The starting design is a nanobody modelled against the protein component of bacterial ribonuclease P.

Target: MGKVTGRDRHASLLKRGLRIKKGPFEIIYLYEKTEIPCLAFAIPKKFGTAVQRNRIRRQCREAFRQVVRYDPKSIREGNYLIKIHSKPSEEFNLEIVLKEALNELFE

Starting design: EVQLVESGGGLVQPGRSLTLSCAASGSTSPFITAGWYRQAPGKQRELVAAIRARRTEYADSVKGRFTISRDNAKNSIYLQMNSLRPEDTALYYCARSLGGIYYPDYWGQGTQVTVSS

Predicted structure:
């Protein structure tokens, strides 16, 4: 699992990416030949404490690692931006959110 | 490198049907979404239909009359246009995207569809 690097890549994701909204989360995908899926986050401070935001980042990274490890055919190379639009209420299972988004993107 | 070639346009009477085809050749880069746009004289280009995986999206003006489909084996997409109206007259473009369809990365040259009595 890689990181999305560069201001131009982030701008391209926001402008041209395919957007799938799942509750308070939006997953934005743009293909690039990266050989591995690459991940970025947009979690504004107003939607959680530093602890909550770091927990969400950690959960997303772990969910991506699990998909890459155990179901690599369901995920494609390229750049993913995980964006939050509203404060999550109860604990969401981010692995479920990711699997649902991947199904909608690539199924 | 990537070439998109539309075909199937022509002159038809109102109420008739037409099928547009778009084949991709050259690079085998993965496309995430594909679609059809149209541009009537003096108008801006507008999205007609888009497809990604098994999901489709249509402009309100064509819902129920037009159907987009994909044949992955032929690397092609199609637009079945039924109950054609004079206002459907336009140059129809095939487009492919590495992400969302609203900013396509590749365009075809277009095929003319003219609906008139």
């Amino acid at each position: 699992m890689g990181k999305v690097t560069g201001r131009d890549r982030h701008a391209s994701l926001l402008k041209r990416g395919l957007r799938i909204k799942k509750g308070p989360f939006e997953i934005i995908y743009l293909y690039e030949k990266t050989e591995i899926p690459c991940l970025a986050f947009a979690i504004p401070k107003k939607f959680g404490t530093a602890v909550q935001r770091n927990r969400i980042r950690r959960q997303c990274r772990e969910a991506f690692r699990q998909v890459v490890r155990y179901d690599p055919k369901s995920i494609r190379e390229g750049n993913y931006l995980i964006k939050i639009h509203s404060k999550p209420s109860e604990e969401f299972n981010l692995e479920i959110v990711l699997k649902e988004a991947l199904n909608e993107l690539f199924e | 490198e990537v070439q998109l070639v539309e075909s199937g346009g022509g002159l038809v009477q109102p109420g008739r049907s037409l099928t547009l085809s778009c084949a991709a050749s050259g690079s085998t880069s993965p496309f995430i979404t594909a679609g059809w746009y149209r541009q009537a004289p003096g108008k801006q280009r507008e999205l007609v239909a888009a497809i990604r995986a098994r999901r489709t999206e249509y402009a309100d003006s064509v819902k129920g009359r037009f159907t987009i489909s994909r044949d992955n084996a032929k690397n092609s997409i199609y637009l079945q246009m039924n109950s054609l109206r004079p206002e459907d007259t336009a140059l129809y473009y095939c487009a492919r995207s590495l992400g969302g369809i609203y900013y396509p990365d590749y365009w075809g040259q277009g095929t003319q569809v003219t609906v008139s009595s």

Numbering runs sequentially along each chain, not by an antibody scheme. In the binder's CDR1 loop, P30 rests on target Y31 and I32 on target Y29. In CDR2, R52, A53 and R55 meet target L18, E107 and E104, respectively. In CDR3, L98 lies along target Y31, while G100, Y103 and D105 gather around target R16.

All structures and outcomes here are computed, and none is confirmed by experiment. Each candidate alters the working design, the best binder so far.

## Candidate 1: Y103F and D105R

Y103 lies against target K15 and R16, and D105 forms a salt bridge with that arginine. Does this variant retain, exceed or fall short of the starting design's binding?

Result: It is predicted to fall far short, with no reliable pose. Charge repulsion from target R16 is plausible, but neither substitution is tested alone.

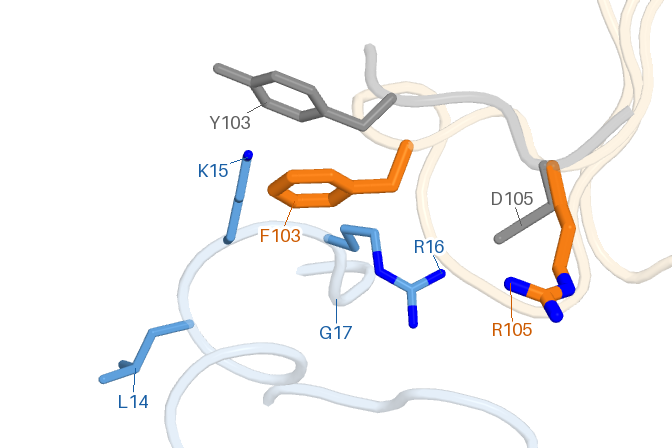
Y103F and D105R overlaid on the earlier pose near target K15 and R16, with old side chains gray, new ones orange and target residues blue. Here and below, any dashes link polar atoms that lie close in one sampled model; a bond that most other predictions lack is treated as absent in the text.

## Candidate 2: L98W and Y103W

L98 touches target Y31 and shares a backbone hydrogen bond with it, while Y103 covers target K15 and R16. Do these tryptophans improve binding?

Result: No, predicted binding is much worse. The binder's placement becomes uncertain, perhaps because one or both rings are too bulky.

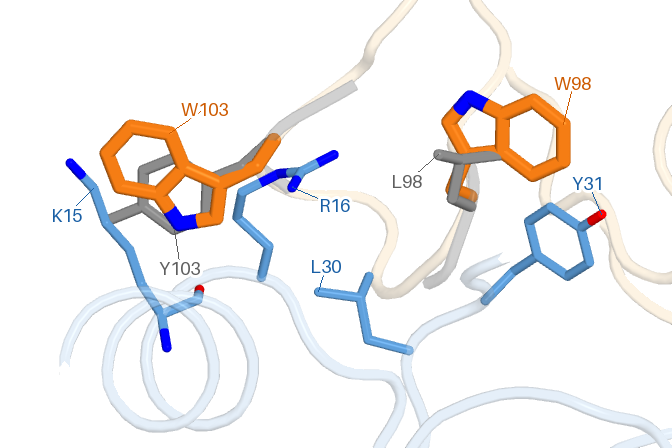
L98W and Y103W with target K15, R16, L30 and Y31.

## Candidate 3: I32P

I32 sits against target Y29. Does proline make the binder stickier?

Result: No, it is modelled as far less sticky. No dependable pose emerges, so contacts cannot explain the loss.

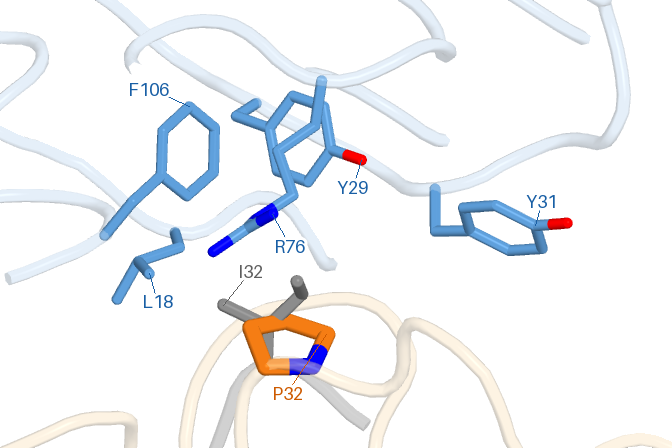
I32P with target L18, Y29 and F106.

## Candidate 4: I32R and R55Q

I32 contacts target Y29, while R55 leans on target E104 and hydrogen-bonds to its backbone. Does this pair match, exceed or fall short of the working design?

Result: Computed binding falls far short, without a trustworthy pose. Charge may suit position 32 poorly, though R55Q could also be responsible.

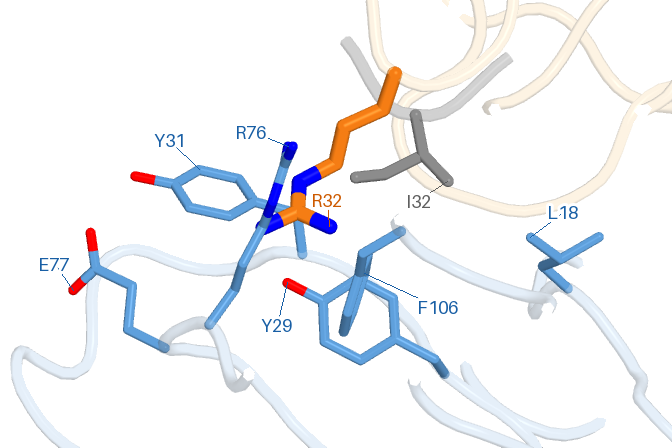
I32R overlaid on the earlier pose near target L18, Y29 and F106.

## Candidate 5: R52W and G99F

R52 rests on target L18, and G99 grazes target R16, G17, L18, Y29 and L30. Do these aromatic substitutions improve binding?

Result: No, predicted binding drops sharply, and the pose is unresolved. Phenylalanine may crowd the space around glycine, but its effect cannot be separated from tryptophan's.

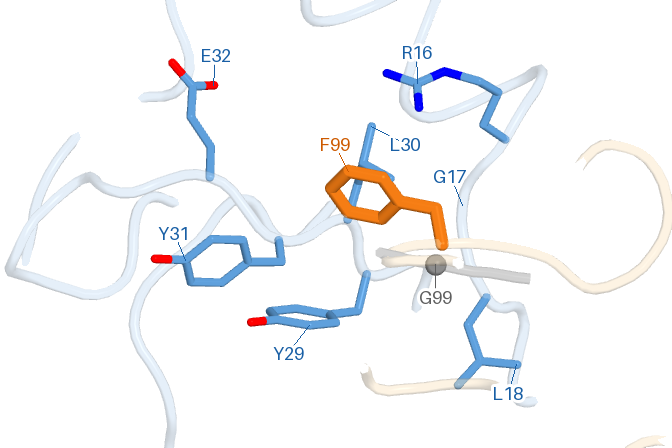
G99F overlaid on the earlier pose among target R16, G17, L18, Y29 and L30.

## Candidate 6: P30Y

P30 lies against target Y31. Is the binder stickier with tyrosine here?

Result: No, it is expected to be much less sticky. With no reliable placement, the cause stays unclear.

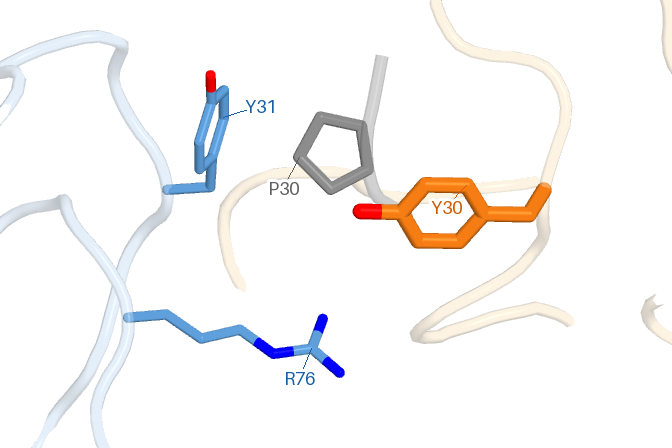
P30Y overlaid on the earlier pose beside target Y31 and R76.

## Candidate 7: G100S

G100 shares a backbone hydrogen bond with target R16. Does serine retain, raise or lower binding?

Result: It greatly raises predicted binding, and G100S enters the working design. The same bond persists, so serine may help by restricting a flexible loop.

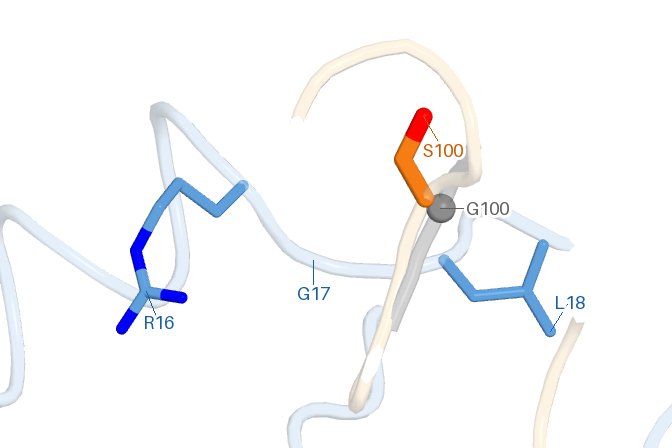
G100S with target R16, G17 and L18.

## Candidate 8: Y103Q

Y103 spans target K15 and R16. Does glutamine improve binding?

Result: No, modelled binding is worse. Q103 keeps contact with target R16 but loses target K15, suggesting that a broad ring better covers these long side chains.

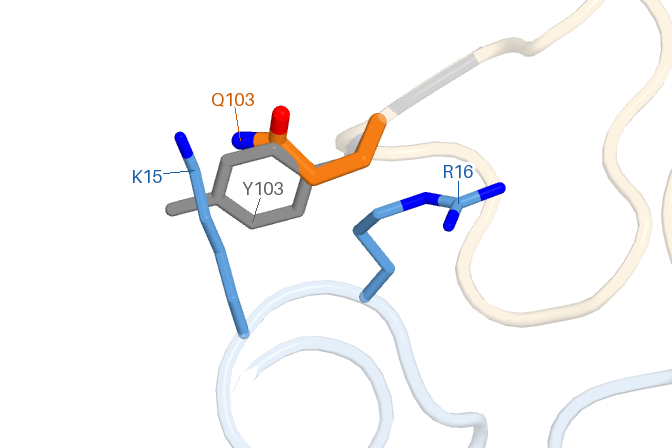
Y103Q beside target K15 and R16.

## Candidate 9: R52Q

R52 touches target L18 and now engages target E104 through a salt bridge and a hydrogen bond to its backbone. Does glutamine make the binder stickier?

Result: Yes, it is predicted to be stickier, and R52Q is kept. Q52 holds only target L18, A53 moves from target E107 to L105, and R54 gains contact with target E104. The shorter side chain may let CDR2 settle more favorably.

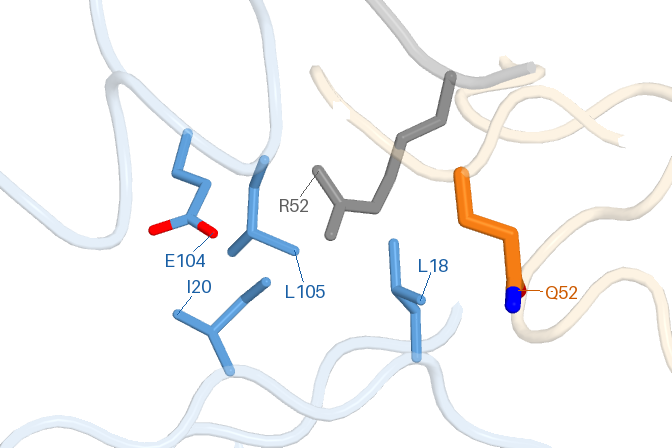
R52Q with target L18, E104 and L105.

## Candidate 10: P30R and I101P

P30 now only brushes target R76, and I101 has no consistent target contact. Does this variant retain, exceed or fall short of the working design's binding?

Result: It exceeds it in the prediction, and both substitutions carry forward. R30 rests on target Y31, and P101 grazes target L18. Q52 gains hydrogen bonds to the backbones of target E104 and L105, A53 shifts to target F106, and R54 leaves target E104. New packing or a stiffer CDR3 could contribute, so neither substitution gets sole credit.

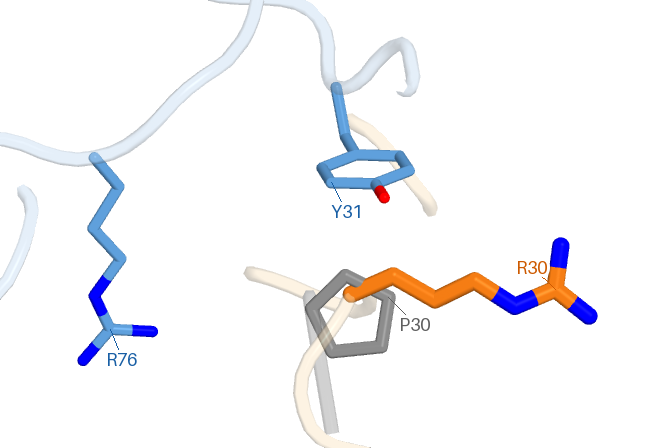
P30R beside target Y31 and R76.

## Candidate 11: L98I

L98 holds target Y31 through packing and a backbone hydrogen bond. Does isoleucine improve binding?

Result: No, computed binding is worse. I98 keeps both interactions and also touches target L30, so the contacts do not explain the decline.

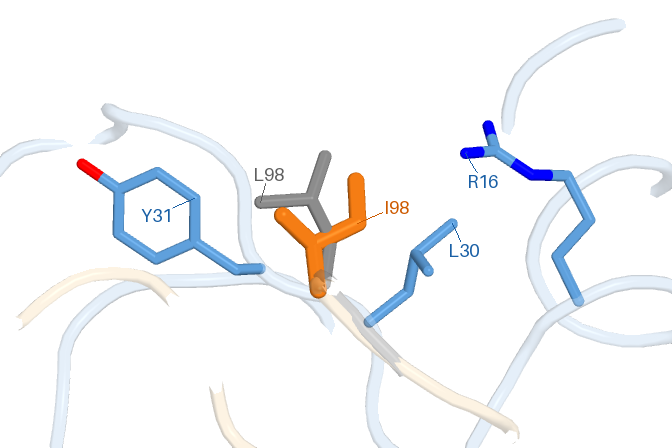
L98I with target R16, L30 and Y31.

## Candidate 12: T33W

T33 only skims target L18. Does tryptophan make the binder stickier?

Result: No, it is modelled as far less sticky. W33 presses on target L18, but Q52 loses that contact, A53 leaves target F106, and R54 loses a hydrogen bond to target E107. CDR1 gains contacts with target R76, yet the large ring appears to displace CDR2.

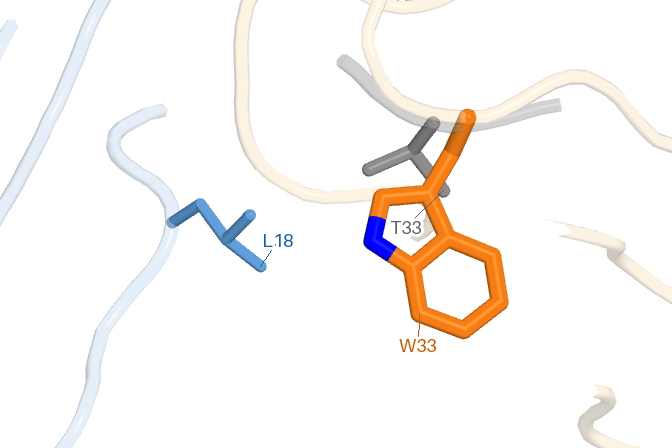
T33W beside target L18.

## Candidate 13: S100G

S100 bonds backbone to backbone with target R16. Does returning to glycine retain, raise or lower binding?

Result: It lowers predicted binding, so serine stays. That bond survives, but Q52 and R54 lose their hydrogen bonds to the target's C-terminal backbone, while S29 and R55 find new contacts. Serine may therefore steady the binder beyond its own loop.

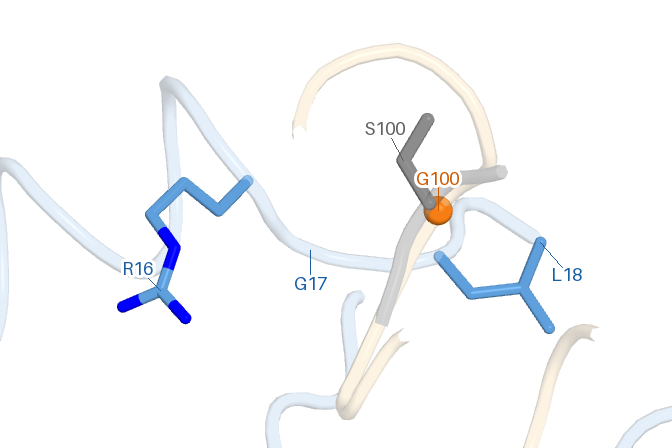
S100G with target R16, G17 and L18.

## Candidate 14: I32P and Y102E

I32 now nestles among target L18, Y29 and F106, while Y102 makes no lasting target contact. Does this pair improve binding?

Result: No, it is predicted to be roughly neutral and is not kept. P32 touches the same residues, while hydrogen bonds from CDR2 rearrange. The contrast with candidate 3 suggests that tolerance of proline depends on the surrounding sequence, possibly including Y102E.

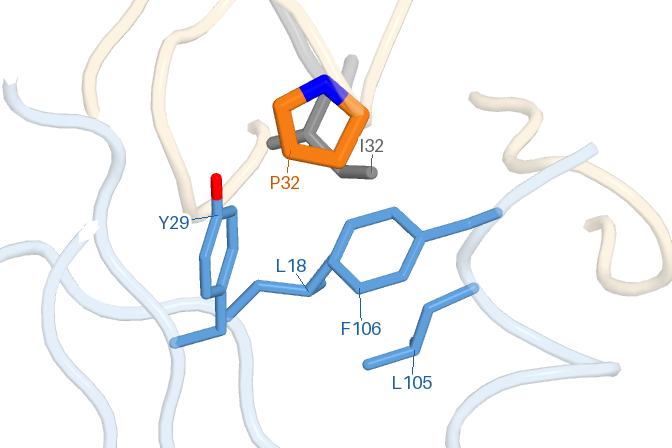
I32P among target L18, Y29, L105 and F106.

## Candidate 15: Y103L

Y103 still covers target K15 and R16. Is the binder stickier with leucine?

Result: No, it is expected to be much less sticky. L103 touches both residues, but the pose shifts: R30 leaves target Y31, and I32 trades target L18 and Y29 for Y31. The tyrosine may help orient the whole binder.

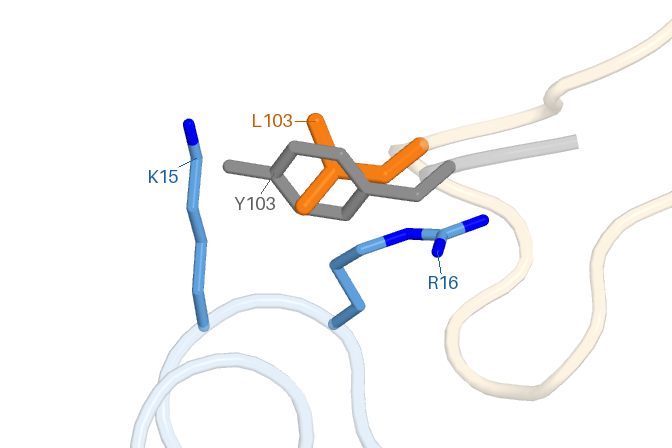
Y103L beside target K15 and R16.

## Candidate 16: S29I

S29 lightly touches target R76. Does the isoleucine variant match, exceed or fall short of the working design?

Result: Modelled binding falls far short. I29 finds no stable partner, R30 loses target Y31, and I32 again slides from target L18 and Y29 to Y31. A branched, nonpolar side chain here may reshape CDR1.

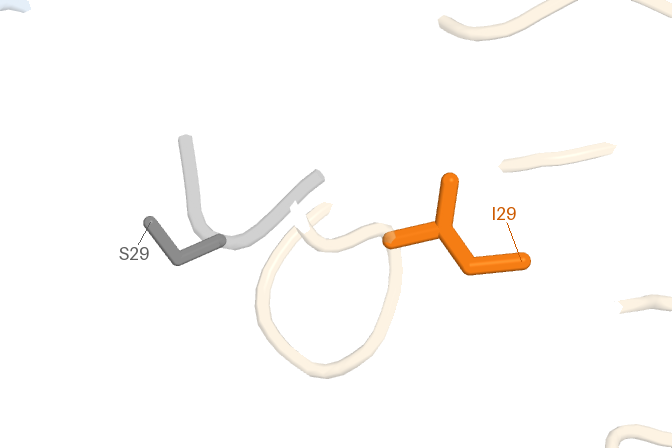
S29I, with the old binder overlaid on the new pose.

## What this target wants

The best design is candidate 10, which carries P30R, R52Q, G100S and I101P. It has a confidently modelled interface and is predicted to bind far better than the start.

Final design: EVQLVESGGGLVQPGRSLTLSCAASGSTSRFITAGWYRQAPGKQRELVAAIQARRTEYADSVKGRFTISRDNAKNSIYLQMNSLRPEDTALYYCARSLGSPYYPDYWGQGTQVTVSS

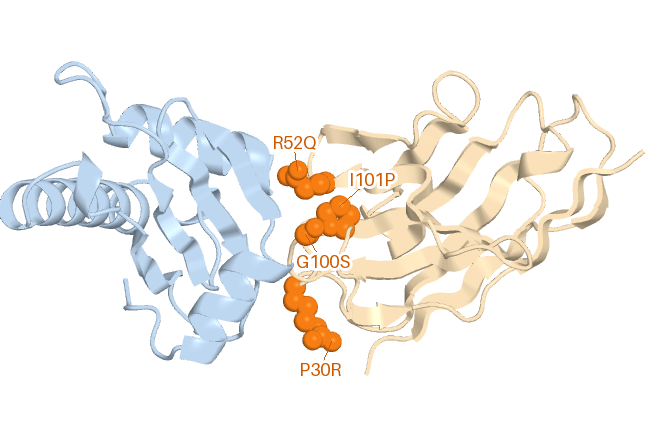
The final complex, with the target pale blue, the binder pale orange and side chains that differ from the start as orange spheres.

The predictions favor a CDR3 that surrounds target R16, with serine at 100 bonding through its backbone, tyrosine at 103 also covering target K15, and aspartate at 105 supplying the opposite charge. Leucine is preferred over isoleucine at 98, against target Y31.

In CDR1, they favor a compact nonpolar residue at 32 against target L18, Y29 and F106. R30 lies on target Y31, though its benefit is seen only together with P101. CDR2 holds the target's C-terminal end: Q52 and R54 hydrogen-bond to its backbone, the small A53 fits against target F106 and E107, and R55 forms a salt bridge with target E104.

The predictions disfavor isoleucine at binder position 29, tyrosine at 30, tryptophan at 33, and glutamine or leucine at 103. Large aromatics at 52, 98 and 99, and arginine at 32 or 105, are also suspect, though tested only in pairs. Overall, the predictions favor side chains that let all three loops sit well together over those that merely add a local contact.